# Editing a nanobody against ribosomal protein uS19

The target is small ribosomal subunit protein uS19 from unclassified Mycoplasmatales.

Target sequence: MSRSLKKELFINPKLKKKIDEYNKKIAELLKQGDEQKEIDKIYSNPIKVWSRSSTIYPEMIGFTIEIHKGKGFTKRQITQNMVGHKLGVFSPTRKTGKKGKAGTH

Starting nanobody, numbered sequentially along the chain: QVQLQESGGGLVEAGGSLRLSCLGSGLTFSFTLMGWFRQAPGKEREFVASISLSGSLINYADSVKGRFTISRDNAKNTVYLQMSSLKPEDTAVYYCAGINPRDGLVWGQGTQVTVSS

Backbone model:
């Protein structure tokens, strides 16, 4: 299976707007120089996301995302190896037990 | 230790071109935003350009729009500044900067660009 998933890159518009706003703030802090504490606050400030079908894209790296799972949220810091996956992959809604996701099914 | 090292500065005639490079080393987390700044003698440091990890968010200072192009090569952890149509007022020390959530804001040591008339 080729990696044609890039053609249907879905990102919830509200999530994209928040990510754009945060990156813009970081870019503004960059212009001002030595604002390390404020940059750290932006990256650590959790963004609650209900859109489990949104694809993780590079501009999300470093931000803290709380991903909806029915009752509550799973909190994750986005890393490089998560890019290209859907958010829901990192916030399972089912009990997986001992067999893992790719196991005996 | 995360470090940024600029290169490519030098003396160039007005109207000329120069390409600056900035190499990141010691990274355990990619810079999510990288940029260039400059400081001319007797002036405050000013923003020149910035580029996000994917290249989807690029900003330029008004004074360099249309003349300078920022780009990056993530496989080499390097950001570039292609400068063209250089003017004497572009004379400055050029600094590279990068941001990632682990290390915050990291600065290079600077490279001198001198544009003669």
């Amino acid at each position: 299976m080729s990696r044609s998933l890039k053609k249907e890159l879905f990102i919830n518009p509200k999530l994209k707007k928040k990510i754009d706003e945060y990156n813009k703030k970081i870019a503004e802090l960059l212009k001002q120089g030595d604002e390390q504490k404020e940059i750290d606050k932006i990256y650590s400030n959790p963004i609650k996301v209900w859109s489990r079908s949104s694809t993780i894209y590079p501009e999300m790296i470093g931000f803290t995302i709380e991903i909806h799972k029915g009752k509550g949220f799973t909190k994750r810091q986005i890393t490089q190896n998560m890019v290209g996956h859907k958010l829901g992959v990192f916030s399972p809604t089912r009990k997986t037990g001992k067999k893992g996701k790719a196991g005996t099914h | 230790q995360v470090q940024l090292q600029e290169s490519g500065g030098g003396l160039v005639e007005a109207g000329g071109s120069l390409r600056l490079s900035c190499l990141g080393s010691g990274l355990t987390f990619s810079f999510t935003l990288m940029g260039w700044f400059r400081q001319a003698p007797g002036k405050e440091r000013e923003f020149v350009a910035s580029i996000s990890l994917s290249g989807s968010l690029i900003n330029y200072a008004d004074s360099v729009k249309g003349r300078f192009t920022i780009s990056r090569d993530n496989a080499k952890n390097t950001v570039y500044l292609q400068m063209s149509s250089l003017k004497p007022e572009d004379t400055a020390v050029y600094y590279c900067a990068g941001i990632n959530p682990r290390d915050g804001l990291v600065w290079g040591q600077g490279t001198q660009v001198t544009v003669s008339s």

All structures and outcomes here are computed, so every verdict on binding is a prediction and none is a measurement.

## The CDR1 and CDR2 side of the interface

The first mutant, S30→G in CDR1, scores level with the starting design, which remains the incumbent. The serine hydrogen-bonds to the target's Q80, including through a backbone bond, whereas glycine only grazes that residue. Since the loss costs nothing evident, these bonds probably contribute little.

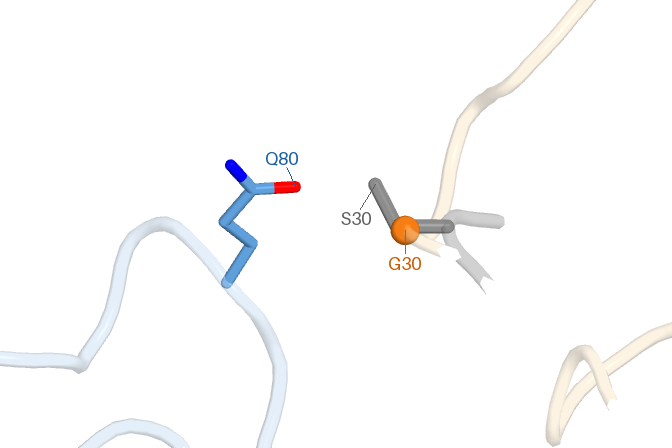
S30→G beside the target's Q80, with the old side chain in gray, the new one in orange and target residues in blue. Here and below, any dashes link polar atoms that lie close in one sampled model; a bond that most other predictions lack is treated as absent in the text.

Pairing S54→N in CDR2 with G104→A in CDR3 gives a mutant that ranks far lower. In the incumbent, S54 rests against the target's P58 and hydrogen-bonds to its E59, while G104 only brushes the target's Q36. The mutant has no reliable pose, and the loss cannot be divided between the edits.

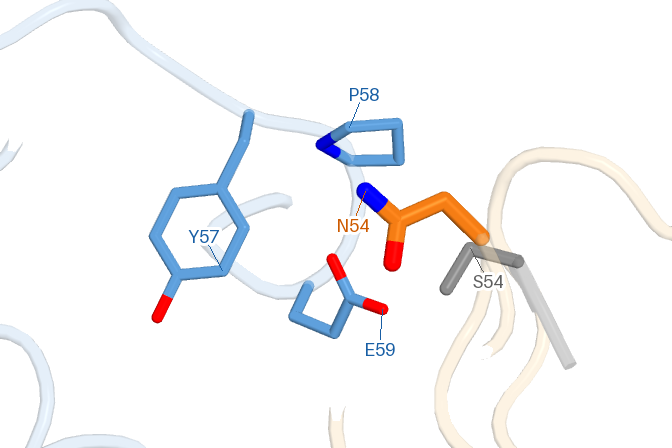
S54→N with the target's Y57, P58 and E59.

S54→H on its own also scores far below the incumbent, again without a dependable model of the complex. Here position 54 alone is responsible. A serine hydroxyl is a compact donor for a carboxylate such as the target's E59, and a histidine ring probably cannot reproduce that geometry.

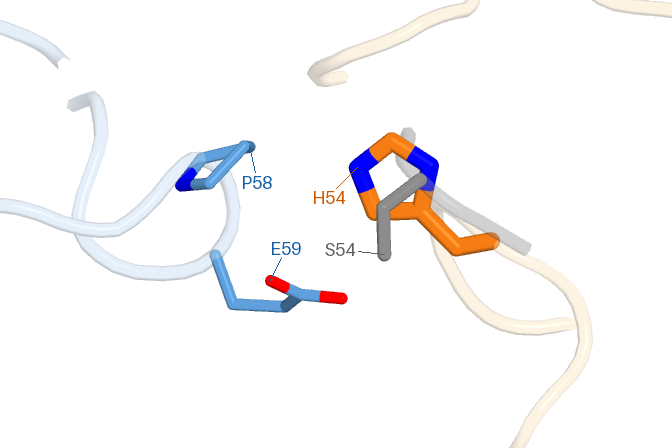
S54→H near the target's P58 and E59.

## Around the target's L30 helix and I61

With L33→I in CDR1 and P101→L in CDR3, the design ranks lower. The original L33 lies against I26, A27 and L30 on a target helix, and P101 meets the target's Y43 and G62. The mutant's placement is uncertain. Branching closer to the backbone at 33 or losing proline's rigidity at 101 could each be the cause.

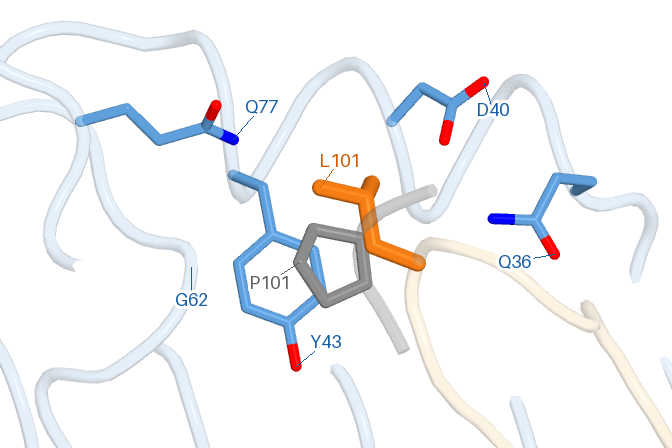
P101→L among the target's Q36, D40, Y43, G62 and Q77.

I99→V in CDR3 leaves the score essentially unchanged and is not kept. Isoleucine reaches across a hydrophobic patch formed by the target's I26, L30, I39 and Y43. Valine, one carbon shorter, retains only I39 and Y43, so the site appears to tolerate a smaller side chain that is still nonpolar.

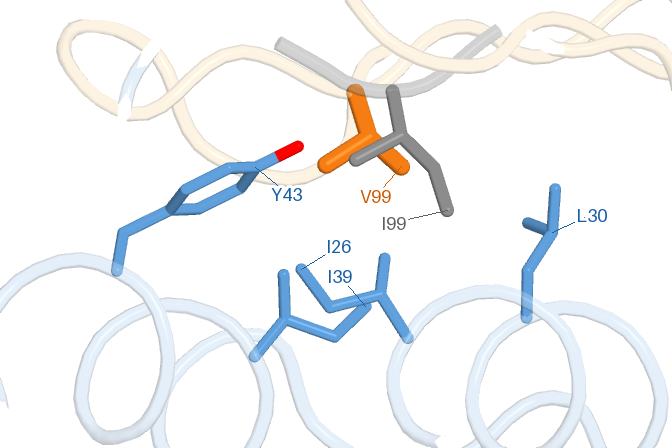
I99→V facing the target's I26, L30, I39 and Y43.

The mutant carrying F29→L in CDR1 and S50→T in CDR2 scores below the incumbent. Beforehand, F29 leans on the target's I61 and S50 sits just within reach of the target's L30. Both edits are chemically mild, and with no trustworthy pose afterwards, the contacts do not explain the drop.

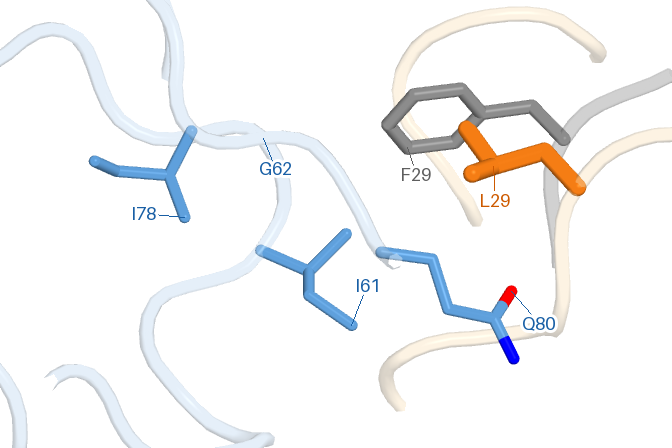
F29→L with the target's I61, G62, I78 and Q80.

L53→F and S54→K, adjacent in CDR2, together rank far lower. Both original residues touch the target's P58, and S54 supplies a hydrogen bond to its E59. Lysine might seem a natural partner for that glutamate, yet no convincing complex emerges. Added bulk at either position may outweigh the complementary charge.

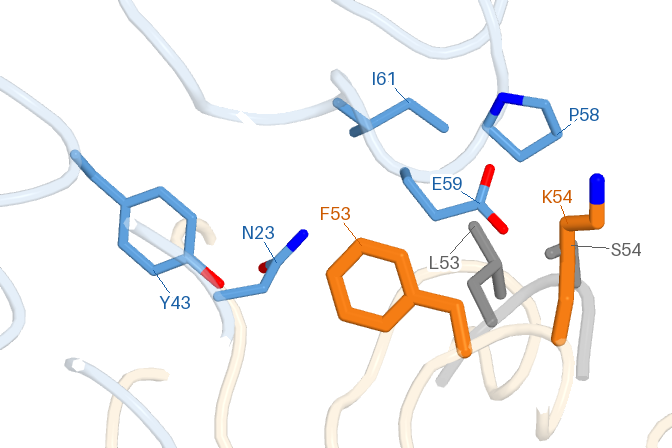
L53→F and S54→K with the target's N23, Y43, P58, E59 and I61.

The single edit S50→D scores far below the incumbent. Serine makes only glancing contact with the target's L30, and the aspartate mutant cannot be placed with confidence. A likely reason is that a carboxylate beside this leucine must shed water without gaining a partner. Even a marginal contact position can restrict what fits.

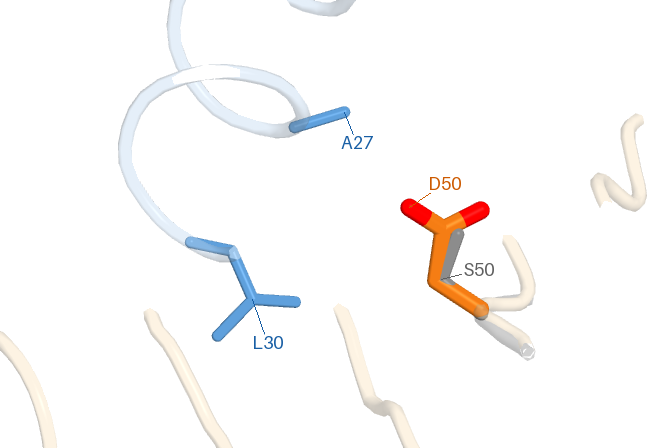
S50→D laid onto the earlier design's pose, near the target's A27 and L30.

Combining L33→K with D103→P in CDR3 ranks lower and leaves the pose unresolved. Lysine brings a charge to the position that faces the target's nonpolar I26, A27 and L30. Proline constrains the loop where D103 lightly touches the target's Q36. Either could do the harm.

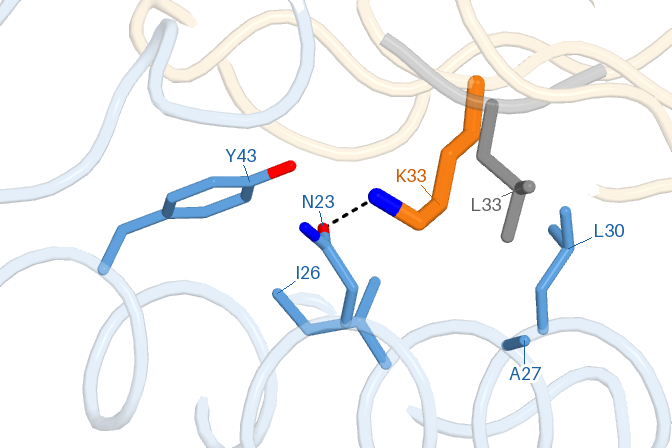
L33→K with the target's N23, I26, A27, L30 and Y43.

## CDR2 and its neighbors

S54→T with D103→R scores above the incumbent and replaces it. Threonine preserves the hydrogen bond to the target's E59 and the contact with P58, and now packs against E59 too. R103 finds no stable partner in this model. Elsewhere, the binder's F29 loses its packing on the target's I61, and its S30 loses the backbone bond to Q80.

Keeping the hydroxyl while adding a methyl group is a plausible source of the gain, although neither edit is tested alone.

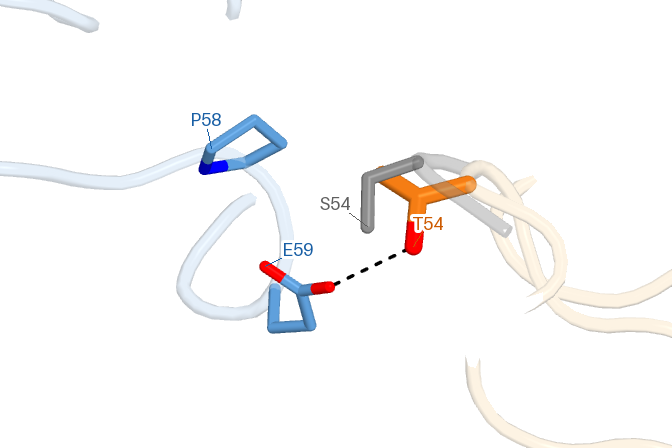
S54→T beside the target's P58 and E59.

The mutant with S56→Y and N59→W, both in CDR2, ranks lower. The tyrosine trades serine's hydrogen bond to the target's E59 for bonds to D20 and Y57, and packs against K16, Y57 and E59. The tryptophan covers the target's N23, K24 and A27, where asparagine only skims A27. These richer contacts do not account for the result, a reminder that touching more of the target need not improve predicted binding.

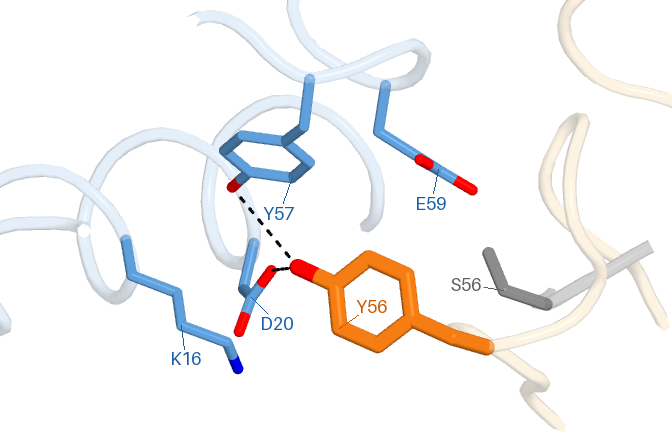
S56→Y among the target's K16, D20, Y57 and E59.

L33→A ranks higher and becomes the incumbent. Leucine's packing against the target's I26, A27 and L30 dwindles to faint contact with I26 and L30. Meanwhile, the binder's L53 gains packing on the target's I61 and its L105 on the target's G33, while its S56 lets go of E59.

The leucine may have been crowding the helix, so that trimming it lets the surrounding loops settle. That reading also fits the earlier mutants with isoleucine or lysine here, though each carried another edit.

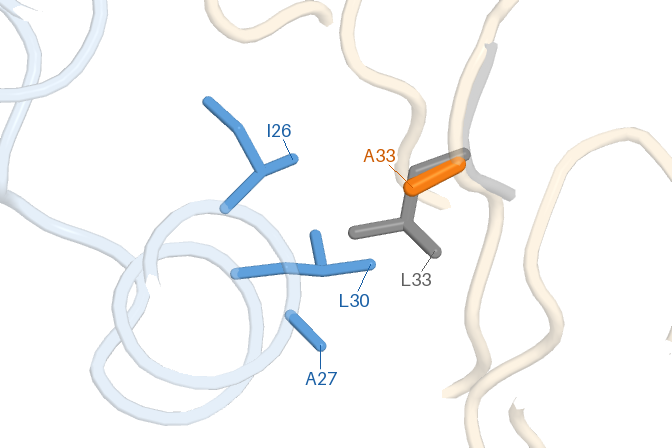
L33→A facing the target's I26, A27 and L30.

F29→N together with N59→E scores about the same as the incumbent and is set aside. Asparagine gives up phenylalanine's packing on the target's I61 and T79. The binder's new glutamate, replacing a residue that brushes the target's A27, lies near the like-charged E28 of the target. Both changes look unfavorable, so the contacts leave the tie unexplained.

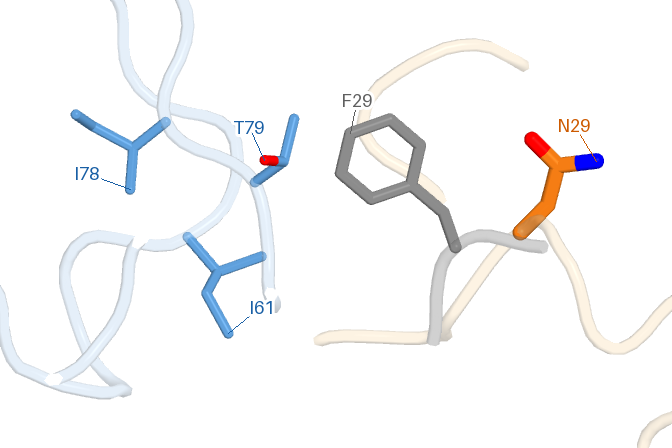
F29→N with the target's I61, I78 and T79.

## CDR3 and the flanking loops

R103→E plus L105→R, both in CDR3, scores below the incumbent. In the incumbent's model, R103 makes a backbone hydrogen bond with the target's Q36, which glutamate loses. Arginine at 105 retains leucine's contact with the target's G33 and backbone bond to Q36, adds packing on L30, and hydrogen-bonds to the target backbone at L29, L30 and G33. The binder's L53 slips off the target's I61. The new bonds may not repay the cost of partly burying a charge, but the two edits are not separated.

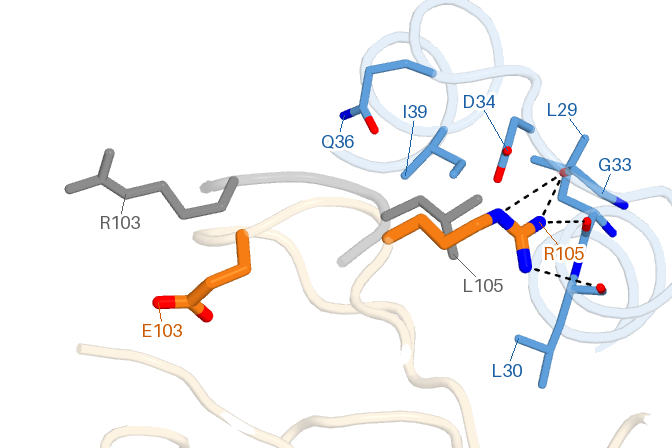
L105→R and R103→E with the target's L29, L30, G33, D34, Q36 and I39.

With S30→P and L105→F, the mutant ranks higher, and both edits pass into the incumbent. Proline packs against the target's I61, whereas serine by now hardly reaches Q80. Phenylalanine keeps the backbone bond to Q36 and extends leucine's contact with the target's G33 to L30, D34 and I39. The binder's F29 picks up the target's G62, while its framework F37 loses the target's L30.

A stiffer CDR1 and a broad ring over nonpolar surface could both help, and their shares are unknown.

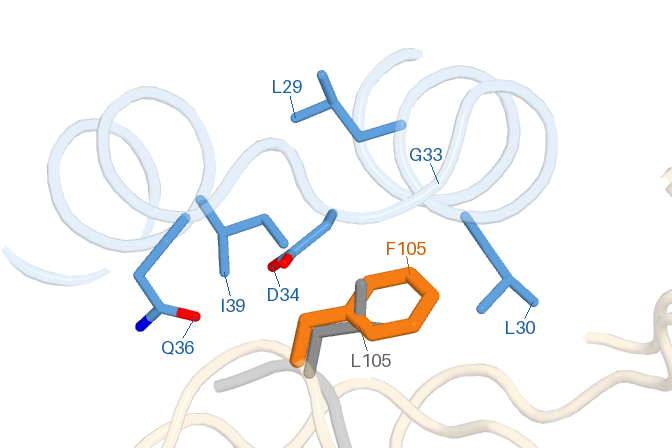
L105→F among the target's L29, L30, G33, D34, Q36 and I39.

F29→Y and R103→E yield a score on a par with the incumbent, which stays. Tyrosine keeps phenylalanine's contacts with the target's G62, Q77 and T79 and adds a hydrogen bond to Q77. Glutamate loses the backbone bond to the target's Q36 and only grazes it. The effects may cancel, or both may be small.

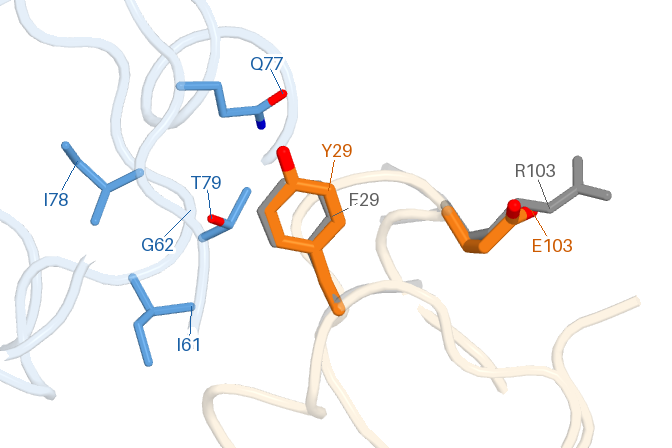
F29→Y and R103→E, shown with the target's I61, G62, Q77, I78 and T79.

The CDR3 pair I99→E and G104→H ranks far lower, with no credible pose. I99 is now nestled among the target's I26, L29, L30, I39 and Y43, a poor environment for a charge. Its tolerance of valine but apparently not glutamate fits a need for nonpolar character. However, histidine may also crowd the spot where G104 skims the target's Q36 and I39.

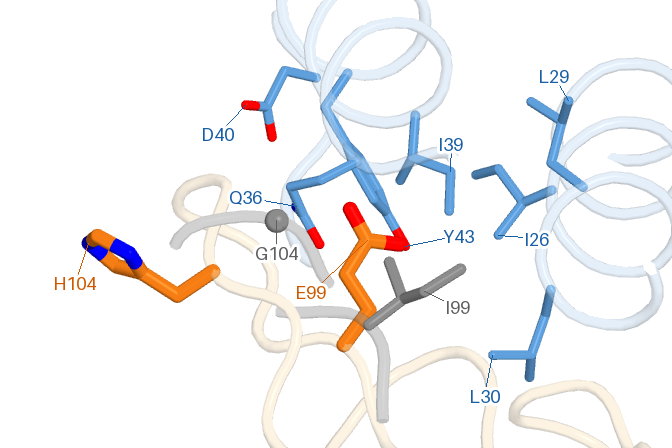
I99→E and G104→H with the target's I26, L29, L30, Q36, I39, D40 and Y43.

A97→M with P101→Y, also in CDR3, scores below the incumbent. Methionine turns a faint contact with the target's L30 into packing. Tyrosine leaves the target's Y43 and lies against I61, G62 and Q77, while the binder's F29 loses G62, Q77 and T79. New contacts appear from the binder's P30, T32 and F37 to the target's Q80, I61 and G33, respectively. The tyrosine seems to compete with F29 for the same surface, though methionine's part is unknown.

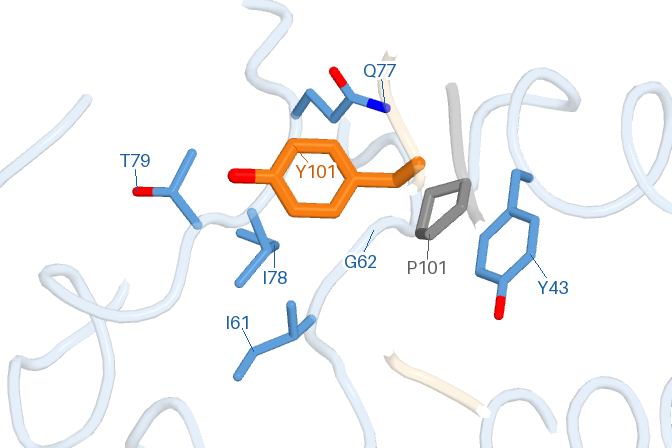
P101→Y with the target's Y43, I61, G62, Q77, I78 and T79.

T54→H ranks lower, so threonine stays. Histidine touches the target's P58 but loses both the hydrogen bond and the packing with E59. Taken with the asparagine, lysine and earlier histidine mutants, this suggests that position 54 is best served by a small hydroxyl-bearing residue.

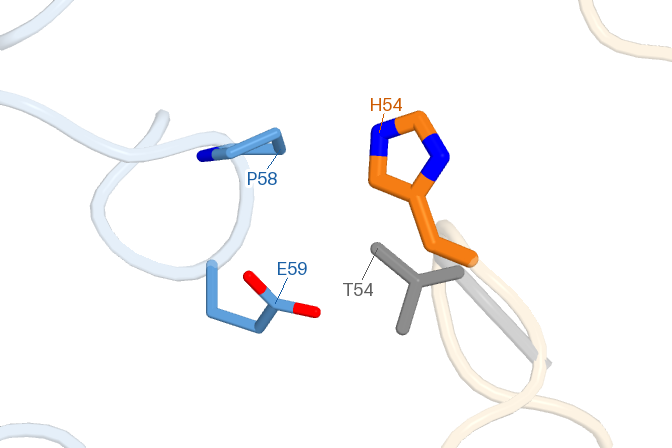
T54→H near the target's P58 and E59.

## What the target wants

The best design carries S30→P, L33→A, S54→T, D103→R and L105→F. It ranks far higher than the starting nanobody, and its interface is predicted with confidence.

Final sequence: QVQLQESGGGLVEAGGSLRLSCLGSGLTFPFTAMGWFRQAPGKEREFVASISLTGSLINYADSVKGRFTISRDNAKNTVYLQMSSLKPEDTAVYYCAGINPRRGFVWGQGTQVTVSS

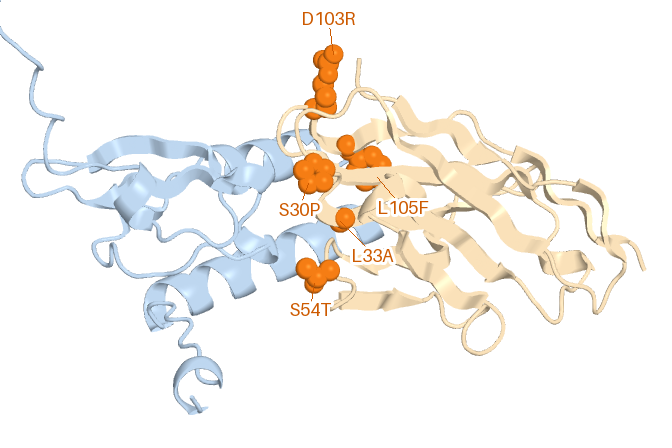
The whole final complex, with the target in pale blue, the binder in pale orange and side chains that differ from the start as orange spheres.

The predictions favor nonpolar cover for the target's helical patch of I26, L29, L30, I39 and Y43. Binder position 99 supplies it with isoleucine, or about equally well with valine. In the best design, F105 extends that cover toward the target's G33 and D34, and positions 103 and 105 make backbone bonds with its Q36. The binder's P101 and T32 meet the target's Y43, and framework residues F37 and F47 rest on its K31. Beside this helix, the models prefer a small alanine at binder position 33 and serine over aspartate at 50.

The clearest polar preference is for serine or threonine at binder position 54, hydrogen-bonded to the target's E59. Nearby, the binder's P30 and L53 pack against the target's I61. Its F29 lies over the target's G62, Q77 and T79, although that position tolerates some variation.

The predictions argue against larger side chains at 54 and a negative charge at 50. Less firmly, because those edits come in pairs, they disfavor charges at 33, 99 and 105, replacing the proline at 101, and large aromatics at 56 and 59. Overall, they favor a close fit with the right chemistry over simply adding contacts.